Notebook on a three-helix minibinder against an FlgD/Vpr Ig-like domain

The surface the binder covers is one face of a small β-sandwich domain. Its middle is a patch of aromatic and aliphatic side chains on neighbouring strands. A loop carrying a leucine and a glycine borders one side, and a basic stretch of strand borders another. The target is an FlgD/Vpr Ig-like domain-containing protein from the FCB group. Structures and binding outcomes alike are computed here: each call on binding is a prediction that rests on a score for a modelled interface, not a measurement.

Target sequence: MAAKIAAAQPESAFLYPAAPNPFNSSVQIRFGLPSETSVELSVYNVLGQRVRVLPNQLRPAGIHRVPWDGLNDAGLSAASGVYFVQISTPTWQAVRKIALIR
Starting binder sequence: SFEEVARSFGEILAKNDLTEEAEQEAFSLLKRFRREYLKRGGDPRRARRYLRRLKREVRRFKRKLAAQ

Modelled complex:
């Protein structure tokens, strides 16, 4: 009961497994923040190129879900393949492998 | 070539479930390789020694996954 009241704010930053994975149209990037902080989300291909930067913005404590629609920064479809989603804050970074299957 | 090594690495990543540690290791390798390749103007001839090093790193990573 008391733990459920406090569960709205994670105790530490964490990048959850993306879902669905693999995906064919859209994937939810899910992460938890223990406090308000600025967040940058970026998607990289296996050549190490950054193909998408998702909106960098100040986010409150709690659980966040951000979709990636499989489009690059030019608005064009990314190719089927393996990608990495990186989350970065001033004090923390993490990464998850995702697979786009078209 | 650079593209061949990257494609081979991508196939390894696609075929395997990775631990969080392995995900971070794989990403760090990609970022380092891309950075070093670009420092040489993206020129395969100038990056040849580094491409050989990258091939060794990819093989080492593959062996590590197989041993899990």
């Amino acid at each position: 009961m008391a733990a459920k009241i406090a569960a709205a704010q994670p105790e530490s930053a964490f990048l959850y497994p993306a879902a669905p994975n693999p995906f064919n149209s859209s994937v939810q990037i899910r992460f938890g923040l223990p406090s308000e902080t600025s967040v940058e989300l970026s998607v990289y291909n296996v050549l190490g190129q950054r193909v998408r930067v998702l909106p960098n913005q100040l986010r409150p404590a709690g659980i966040h879900r951000v979709p990636w629609d499989g489009l690059n920064d030019a608005g064009l479809s990314a190719a089927s393949g393996v990608y990495f989603v990186q989350i970065s804050t001033p004090t923390w970074q993490a990464v998850r492998k995702i697979a786009l299957i078209r | 070539s650079f593209e061949e090594v990257a494609r081979s690495f991508g196939e390894i990543l696609a075929k395997n479930d990775l631990t969080e540690e392995a995900e971070q290791e794989a990403f760090s390798l990609l970022k380092r390789f891309r950075r070093e390749y670009l420092k040489r103007g993206g020129d395969p001839r100038r990056a040849r020694r580094y491409l050989r090093r990258l091939k060794r790193e990819v093989r080492r990573f593959k062996r590590k996954l197989a041993a899990q």

In the starting model, helices 1 and 2 of the binder make the interface, and no steady contact comes from helix 3. On helix 1, F2 and A6 rest against target L47, while L13 covers target V82 and F84. On helix 2, F27 sits in the middle of the patch against target Y44, F84, Q86 and V95, with L30 beside it on V46 and F84. E20 and E23 form salt bridges with target R96. Each design below is compared with the running best, which at first is this starting binder.

The first design carries A14R+F27R. A14, on helix 1, makes only slight contact with target V82 and K97; F27 is the central aromatic on helix 2. Introducing A14R+F27R is predicted to lower binding to the target by a large margin, so the running best keeps A14 and F27. The model finds no placement it trusts, so no new contacts can be read. A likely reason is that R27 brings a positive charge into a largely nonpolar patch, though A14R may contribute.

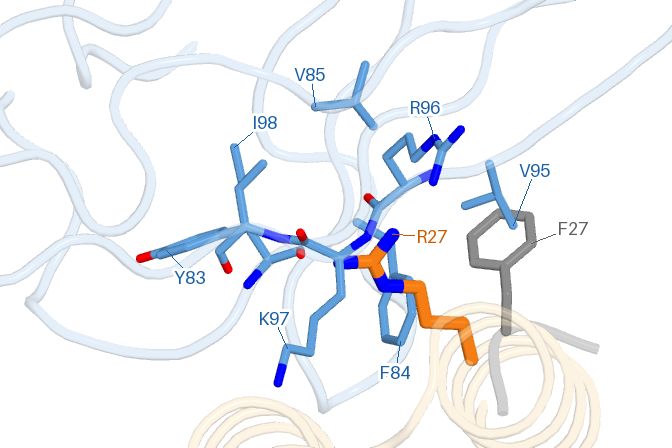
F27R laid onto the earlier design's pose, with the old side chain gray, the new one orange and target residues including F84, V95 and R96 blue. Only one of the repeated predictions is pictured each time, with dashes for its possible hydrogen bonds; the description keeps to bonds found in a majority of the models.

The next design carries R7N+K31R. R7, on helix 1, has no steady target contact, and K31, on helix 2, lies along target Y44. After R7N+K31R, the binder is predicted to hold on to the target more tightly than the running best does, a plain gain, and both swaps are carried forward. N7 now grazes target V46 and L47. R31 still lies along Y44 and adds a hydrogen bond to it, which may account for part of the gain; the two swaps are not separated.

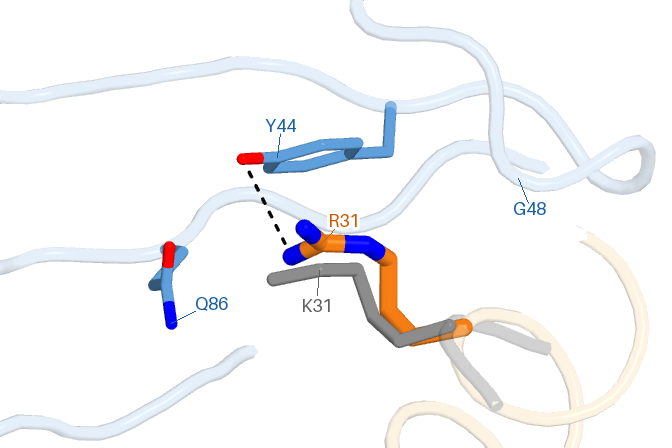
K31R beside target Y44, G48 and Q86.

Next comes E23I+R49A+K55E. E23, on helix 2, does several jobs: it lies against target R96 and K97, forms a salt bridge with R96 and hydrogen-bonds to the backbone of K97. R49 and K55, on helix 3, have no steady target contact. Shown here is this binder carrying E23I+R49A+K55E, which is predicted to underperform the running best by a wide margin, so E23, R49 and K55 stay. The pose is not reliable enough to give contacts. I23 has no charge to offer R96, which probably matters, but the helix 3 swaps cannot be excluded.

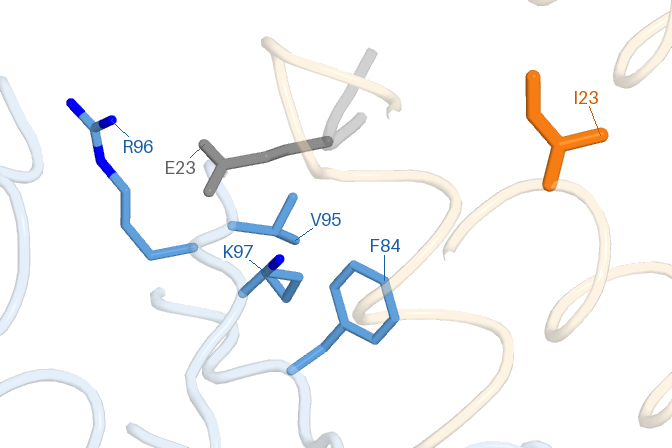
E23I laid onto the earlier design's pose, near target F84, V95, R96 and K97.

The next pair is N7D+R31P. N7 has its light contact with target V46 and L47, and R31 has its packing and hydrogen bond at Y44. Where N7D+R31P is made, this binder's predicted affinity slips, and heavily; N7 and R31 remain. The model gives no dependable pose. Proline suits the middle of a helix poorly and cannot replace arginine's hydrogen-bonding side chain, so R31P is a likely contributor, with N7D untested alone.

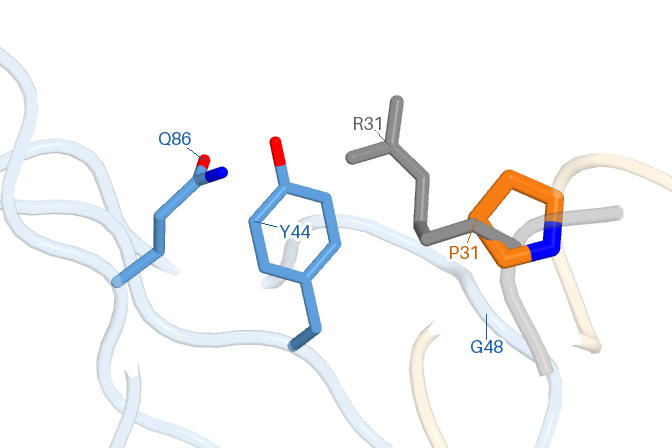
R31P laid onto the earlier design's pose, near target Y44, G48 and Q86.

Now F2Y+E20M. F2, near the start of helix 1, rests on target L47. E20, at the start of helix 2, lies against target F14 and R96 and forms a salt bridge with R96. Applied to the running best, F2Y+E20M is predicted to be close to binding-neutral, and the swaps are not kept. Y2 stays on L47 and gains a hydrogen bond to its backbone. M20 keeps the packing on F14 and R96 but loses the salt bridge. The gain and the loss may offset each other, though only the pair is tested.

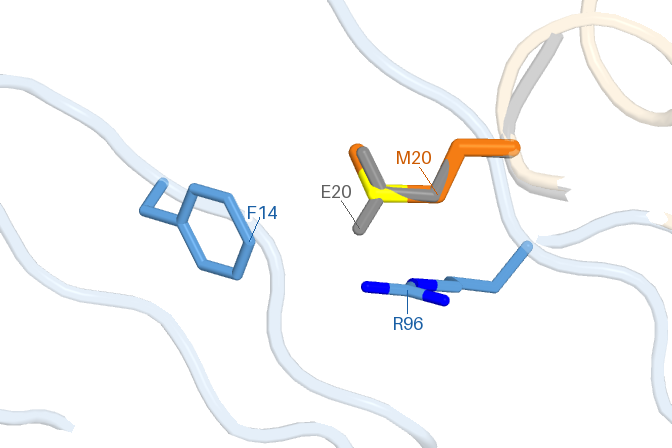
E20M beside target F14 and R96.

The next design changes three positions on helix 2: E20F+A26P+R31Y. E20 touches target F14 and pairs with R96, A26 sits on F84, and R31 packs against and hydrogen-bonds to Y44. Introducing E20F+A26P+R31Y is predicted to lower binding to the target by a large margin, so all three original residues stay. No contacts can be read with confidence. Proline at 26 probably disturbs the helix that carries much of the interface, but the design does not isolate it.

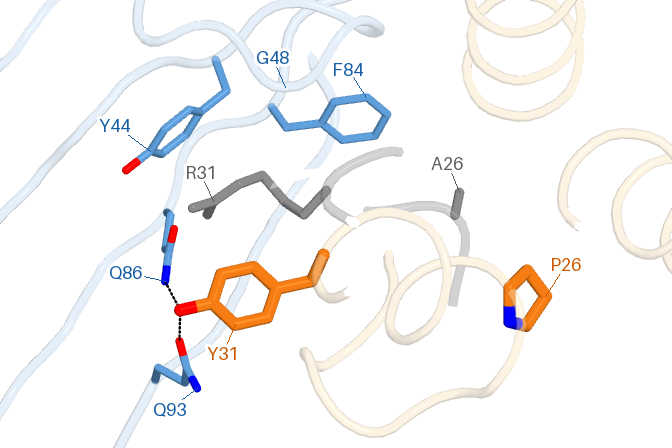
R31Y and A26P, near target Y44, F84, Q86 and Q93.

E3K+L13F+F27I follows. E3 lies against target L47, L13 covers V82 and F84 while its backbone hydrogen-bonds to K97, and F27 fills the central patch. After E3K+L13F+F27I, the binder is predicted to hold on to the target far more loosely than the running best does, and none of the swaps is kept. The pose is again uncertain. I27 is nonpolar but smaller than phenylalanine and not aromatic, so it may cover Y44 and F84 less fully; E3K and L13F could matter as well.

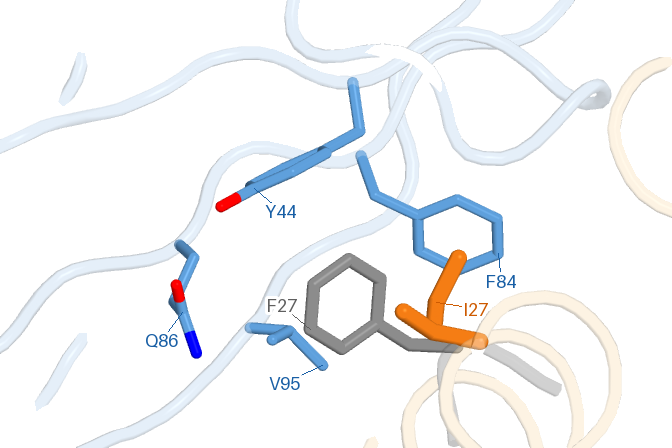
F27I laid onto the earlier design's pose, near target Y44, F84, Q86 and V95.

E3K returns in the next design, this time as E3K+E23R. E3 has its contact with target L47, and E23 its salt bridge to R96 and hydrogen bond to the backbone of K97. Shown here is this binder carrying E3K+E23R, which is predicted to underperform the running best by a large margin; E3 and E23 stay. No trustworthy contacts emerge. R23 would set a positive charge near R96 and K97, where repulsion is the likely trouble, although E3K is a second suspect.

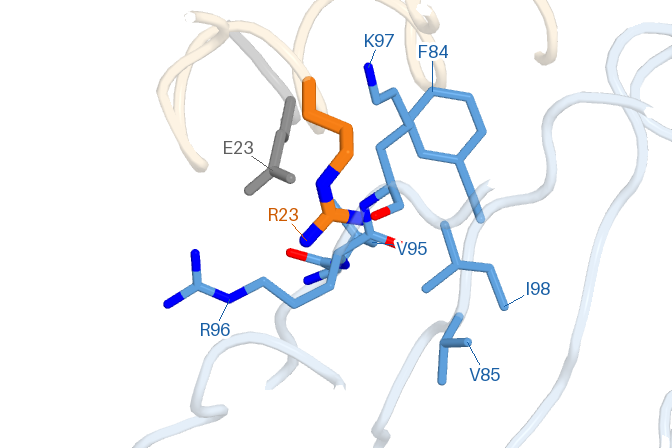
E23R laid onto the earlier design's pose, near target V95, R96 and K97.

Next is Q24M+R34Y, both on helix 2. Q24 rests on target V95, and R34 lies over the loop residues L47, G48 and Q49. Where Q24M+R34Y is made, this binder's predicted affinity slips by a large amount, so Q24 and R34 are retained. Here the contacts can be read: M24 still covers V95, and Y34 still covers L47, G48 and Q49. What disappears is elsewhere, namely E20's packing on R96 and E23's salt bridge with R96. The weaker hold on R96 fits the drop, but why these swaps cause it is unclear.

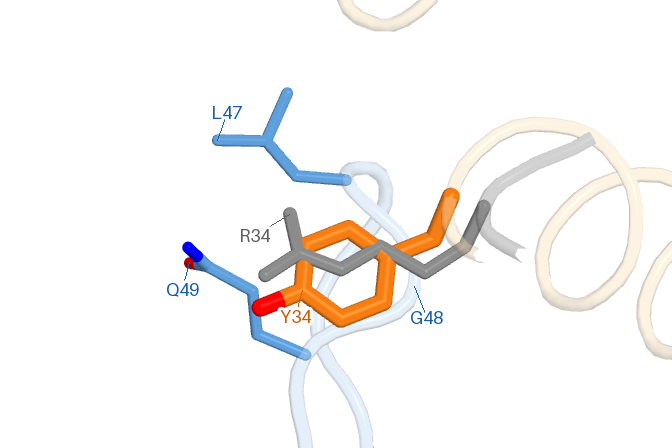
R34Y over target L47, G48 and Q49.

The next design carries A6S+R53H. A6, on helix 1, rests on target L47, and R53, on helix 3, has no steady target contact. Applied to the running best, A6S+R53H is predicted to favor binding, a plain gain, and both swaps are carried forward. S6 keeps the contact with L47, and H53 still makes no steady contact. Nothing in the listed contacts explains the improvement, and the two swaps cannot be told apart.

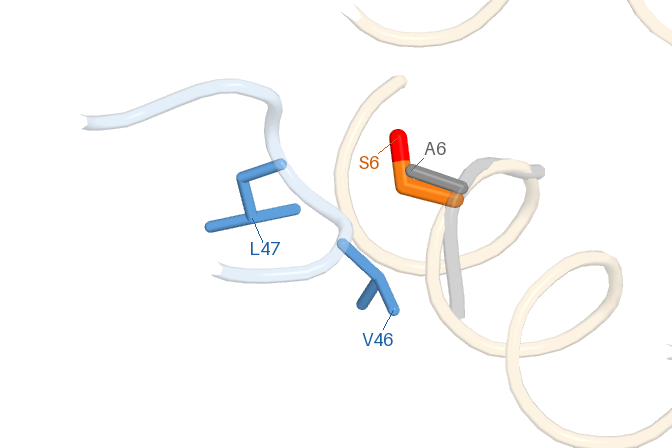
A6S beside target V46 and L47.

S6V+L18M+E23F comes next. S6 sits on target L47, L18 in the loop between helices 1 and 2 touches K97, and E23 holds R96 and K97. Introducing S6V+L18M+E23F is predicted to lower binding to the target strongly, so S6, L18 and E23 stay. The model does not settle on a pose. F23 is large and nonpolar and cannot form the salt bridge with R96, a probable part of the loss, with the other two swaps unresolved.

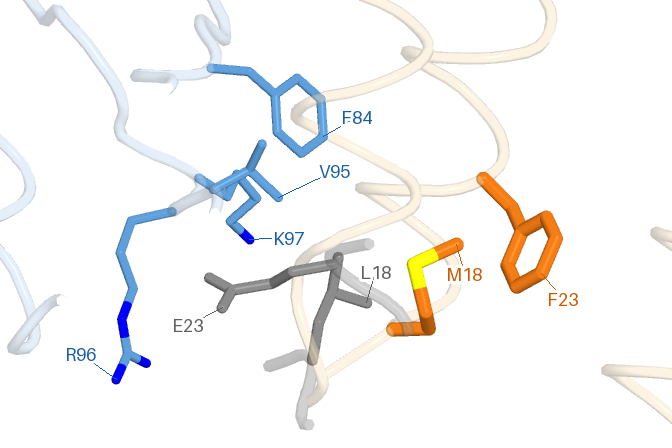
E23F and L18M laid onto the earlier design's pose, near target F84, V95, R96 and K97.

The next pair, E23V+L30F, also lies on helix 2. E23 has its polar contacts with target R96 and K97, and L30 fills space against V46 and F84. After E23V+L30F, the binder is predicted to hold on to the target much more loosely than the running best does, and both swaps are dropped. New contacts cannot be assigned. V23, like I23 and F23, lacks the charge that R96 can pair with; the bulkier F30 may also fit badly.

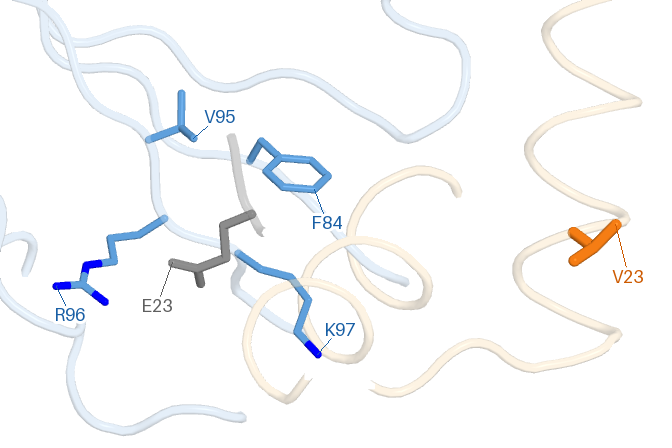
E23V laid onto the earlier design's pose, near target F84, V95, R96 and K97.

S6A+N7R restores two residues of the starting binder. S6 rests on target L47, and N7 grazes V46 and L47. Shown here is this binder carrying S6A+N7R, which is predicted to underperform the running best by a wide margin, so S6 and N7 stay. The pose is unreliable. Yet A6 and R7 sit together in the starting binder, whose modelled interface is clear, so neither residue looks impossible here. The contacts do not explain so large a drop.

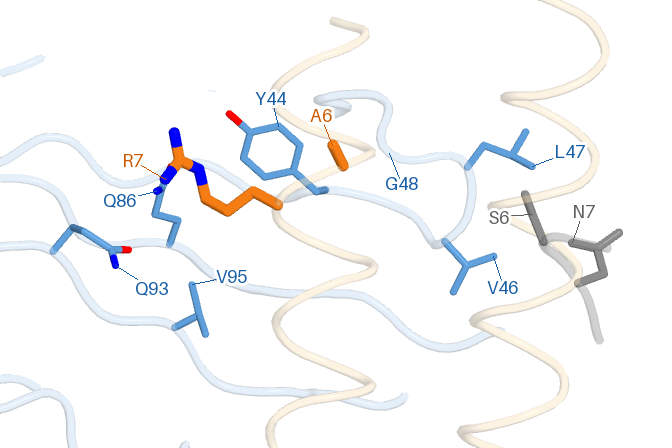
S6A and N7R laid onto the earlier design's pose, near target V46, L47 and G48.

Next, F2M+E20P. F2 lies on target L47, and E20 touches F14 and R96 and forms its salt bridge with R96. Where F2M+E20P is made, this binder's predicted affinity slips by a large amount; F2 and E20 remain. No dependable contacts follow. P20 removes the negative charge that pairs with R96 and may also disturb the start of helix 2, while the share due to F2M stays unknown.

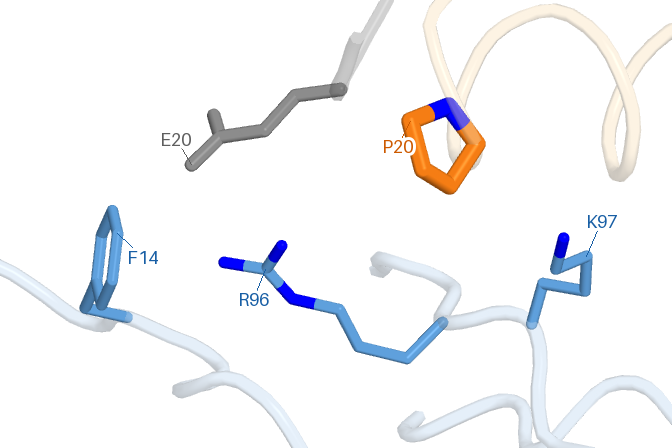
E20P laid onto the earlier design's pose, near target F14, R96 and K97.

A22T+G41K+V58I touches three positions away from the target: A22 and G41 on helix 2 and V58 on helix 3, none with a steady target contact. Applied to the running best, A22T+G41K+V58I is predicted to favor binding, a plain gain, and all three swaps are carried forward. T22, K41 and I58 make no steady target contact either. The effect may run through the binder's own fold, but the contacts do not show it.

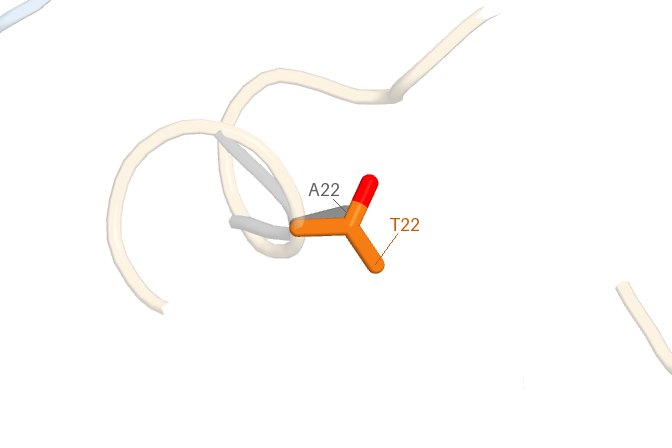
A22T on helix 2, with no target residue close enough to be drawn.

The next design is L13E+E20D+R31K. L13 covers target V82 and F84, E20 packs against and pairs with R96, and R31 packs against and hydrogen-bonds to Y44. Introducing L13E+E20D+R31K is predicted to lower binding to the target by a large margin, so none is kept. E13 loses V82 but keeps F84 and the backbone hydrogen bond to K97; D20 keeps only the salt bridge; K31 keeps only the packing. Q24's hydrogen bond to Q93, A26's contact with F84 and R34's contact with L47 also go. A charged E13 beside nonpolar V82 and F84 is one likely cause among several.

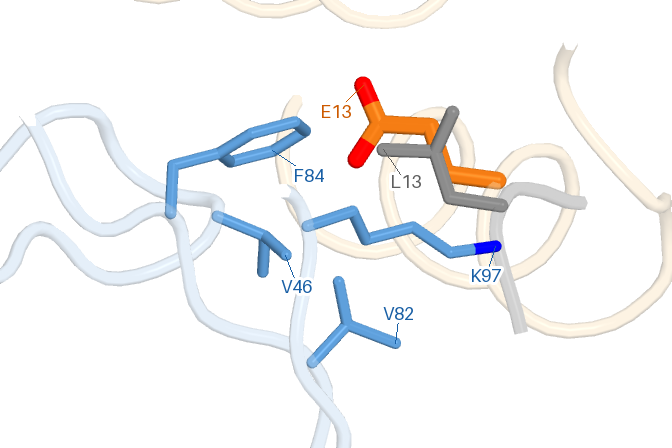
L13E beside target V46, V82, F84 and K97.

The overall best is therefore the design with A22T+G41K+V58I, which also carries R7N, K31R, A6S and R53H. It is predicted to bind far better than the starting binder.

Final binder sequence: SFEEVSNSFGEILAKNDLTEETEQEAFSLLRRFRREYLKRKGDPRRARRYLRHLKREIRRFKRKLAAQ

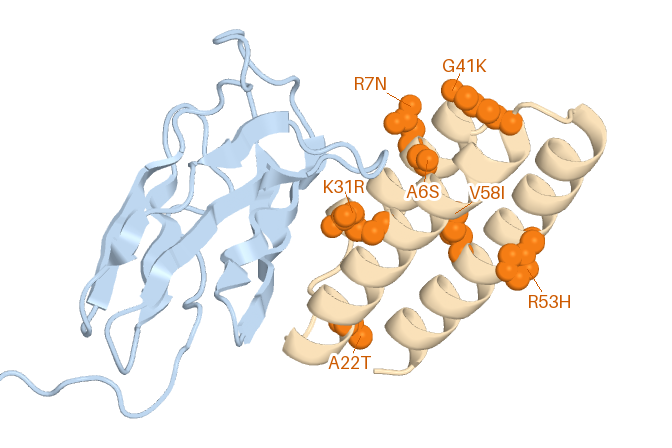
The whole final complex, target pale blue and binder pale orange, with the side chains that differ from the start as orange spheres.

The predictions favor a binder that meets this target with two helices and treats its regions differently. The central patch of Y44, V82, F84 and V95 wants nonpolar side chains: F27, L13 and L30 fill it, with small A26 on F84. Arginine or isoleucine at 27, phenylalanine or glutamate at 13, and phenylalanine at 30 all appear only in designs that fall far, though always with other swaps. The basic edge at R96 and K97 wants negative charge. The case is firmest at E23, where isoleucine, arginine, phenylalanine and valine each accompany a large predicted loss. E20 is less strict, since methionine there, paired with F2Y, costs little or nothing. Beside Y44, arginine at 31 looks best; proline, tyrosine and lysine all come with large drops, again in company. Around L47, an aromatic at 2 and a small residue at 6 suit the loop, and E3 is best left alone. Prolines within helix 2 are best avoided. Positions off the interface still deserve attention, because swaps there accompany predicted gains that the contacts leave unexplained.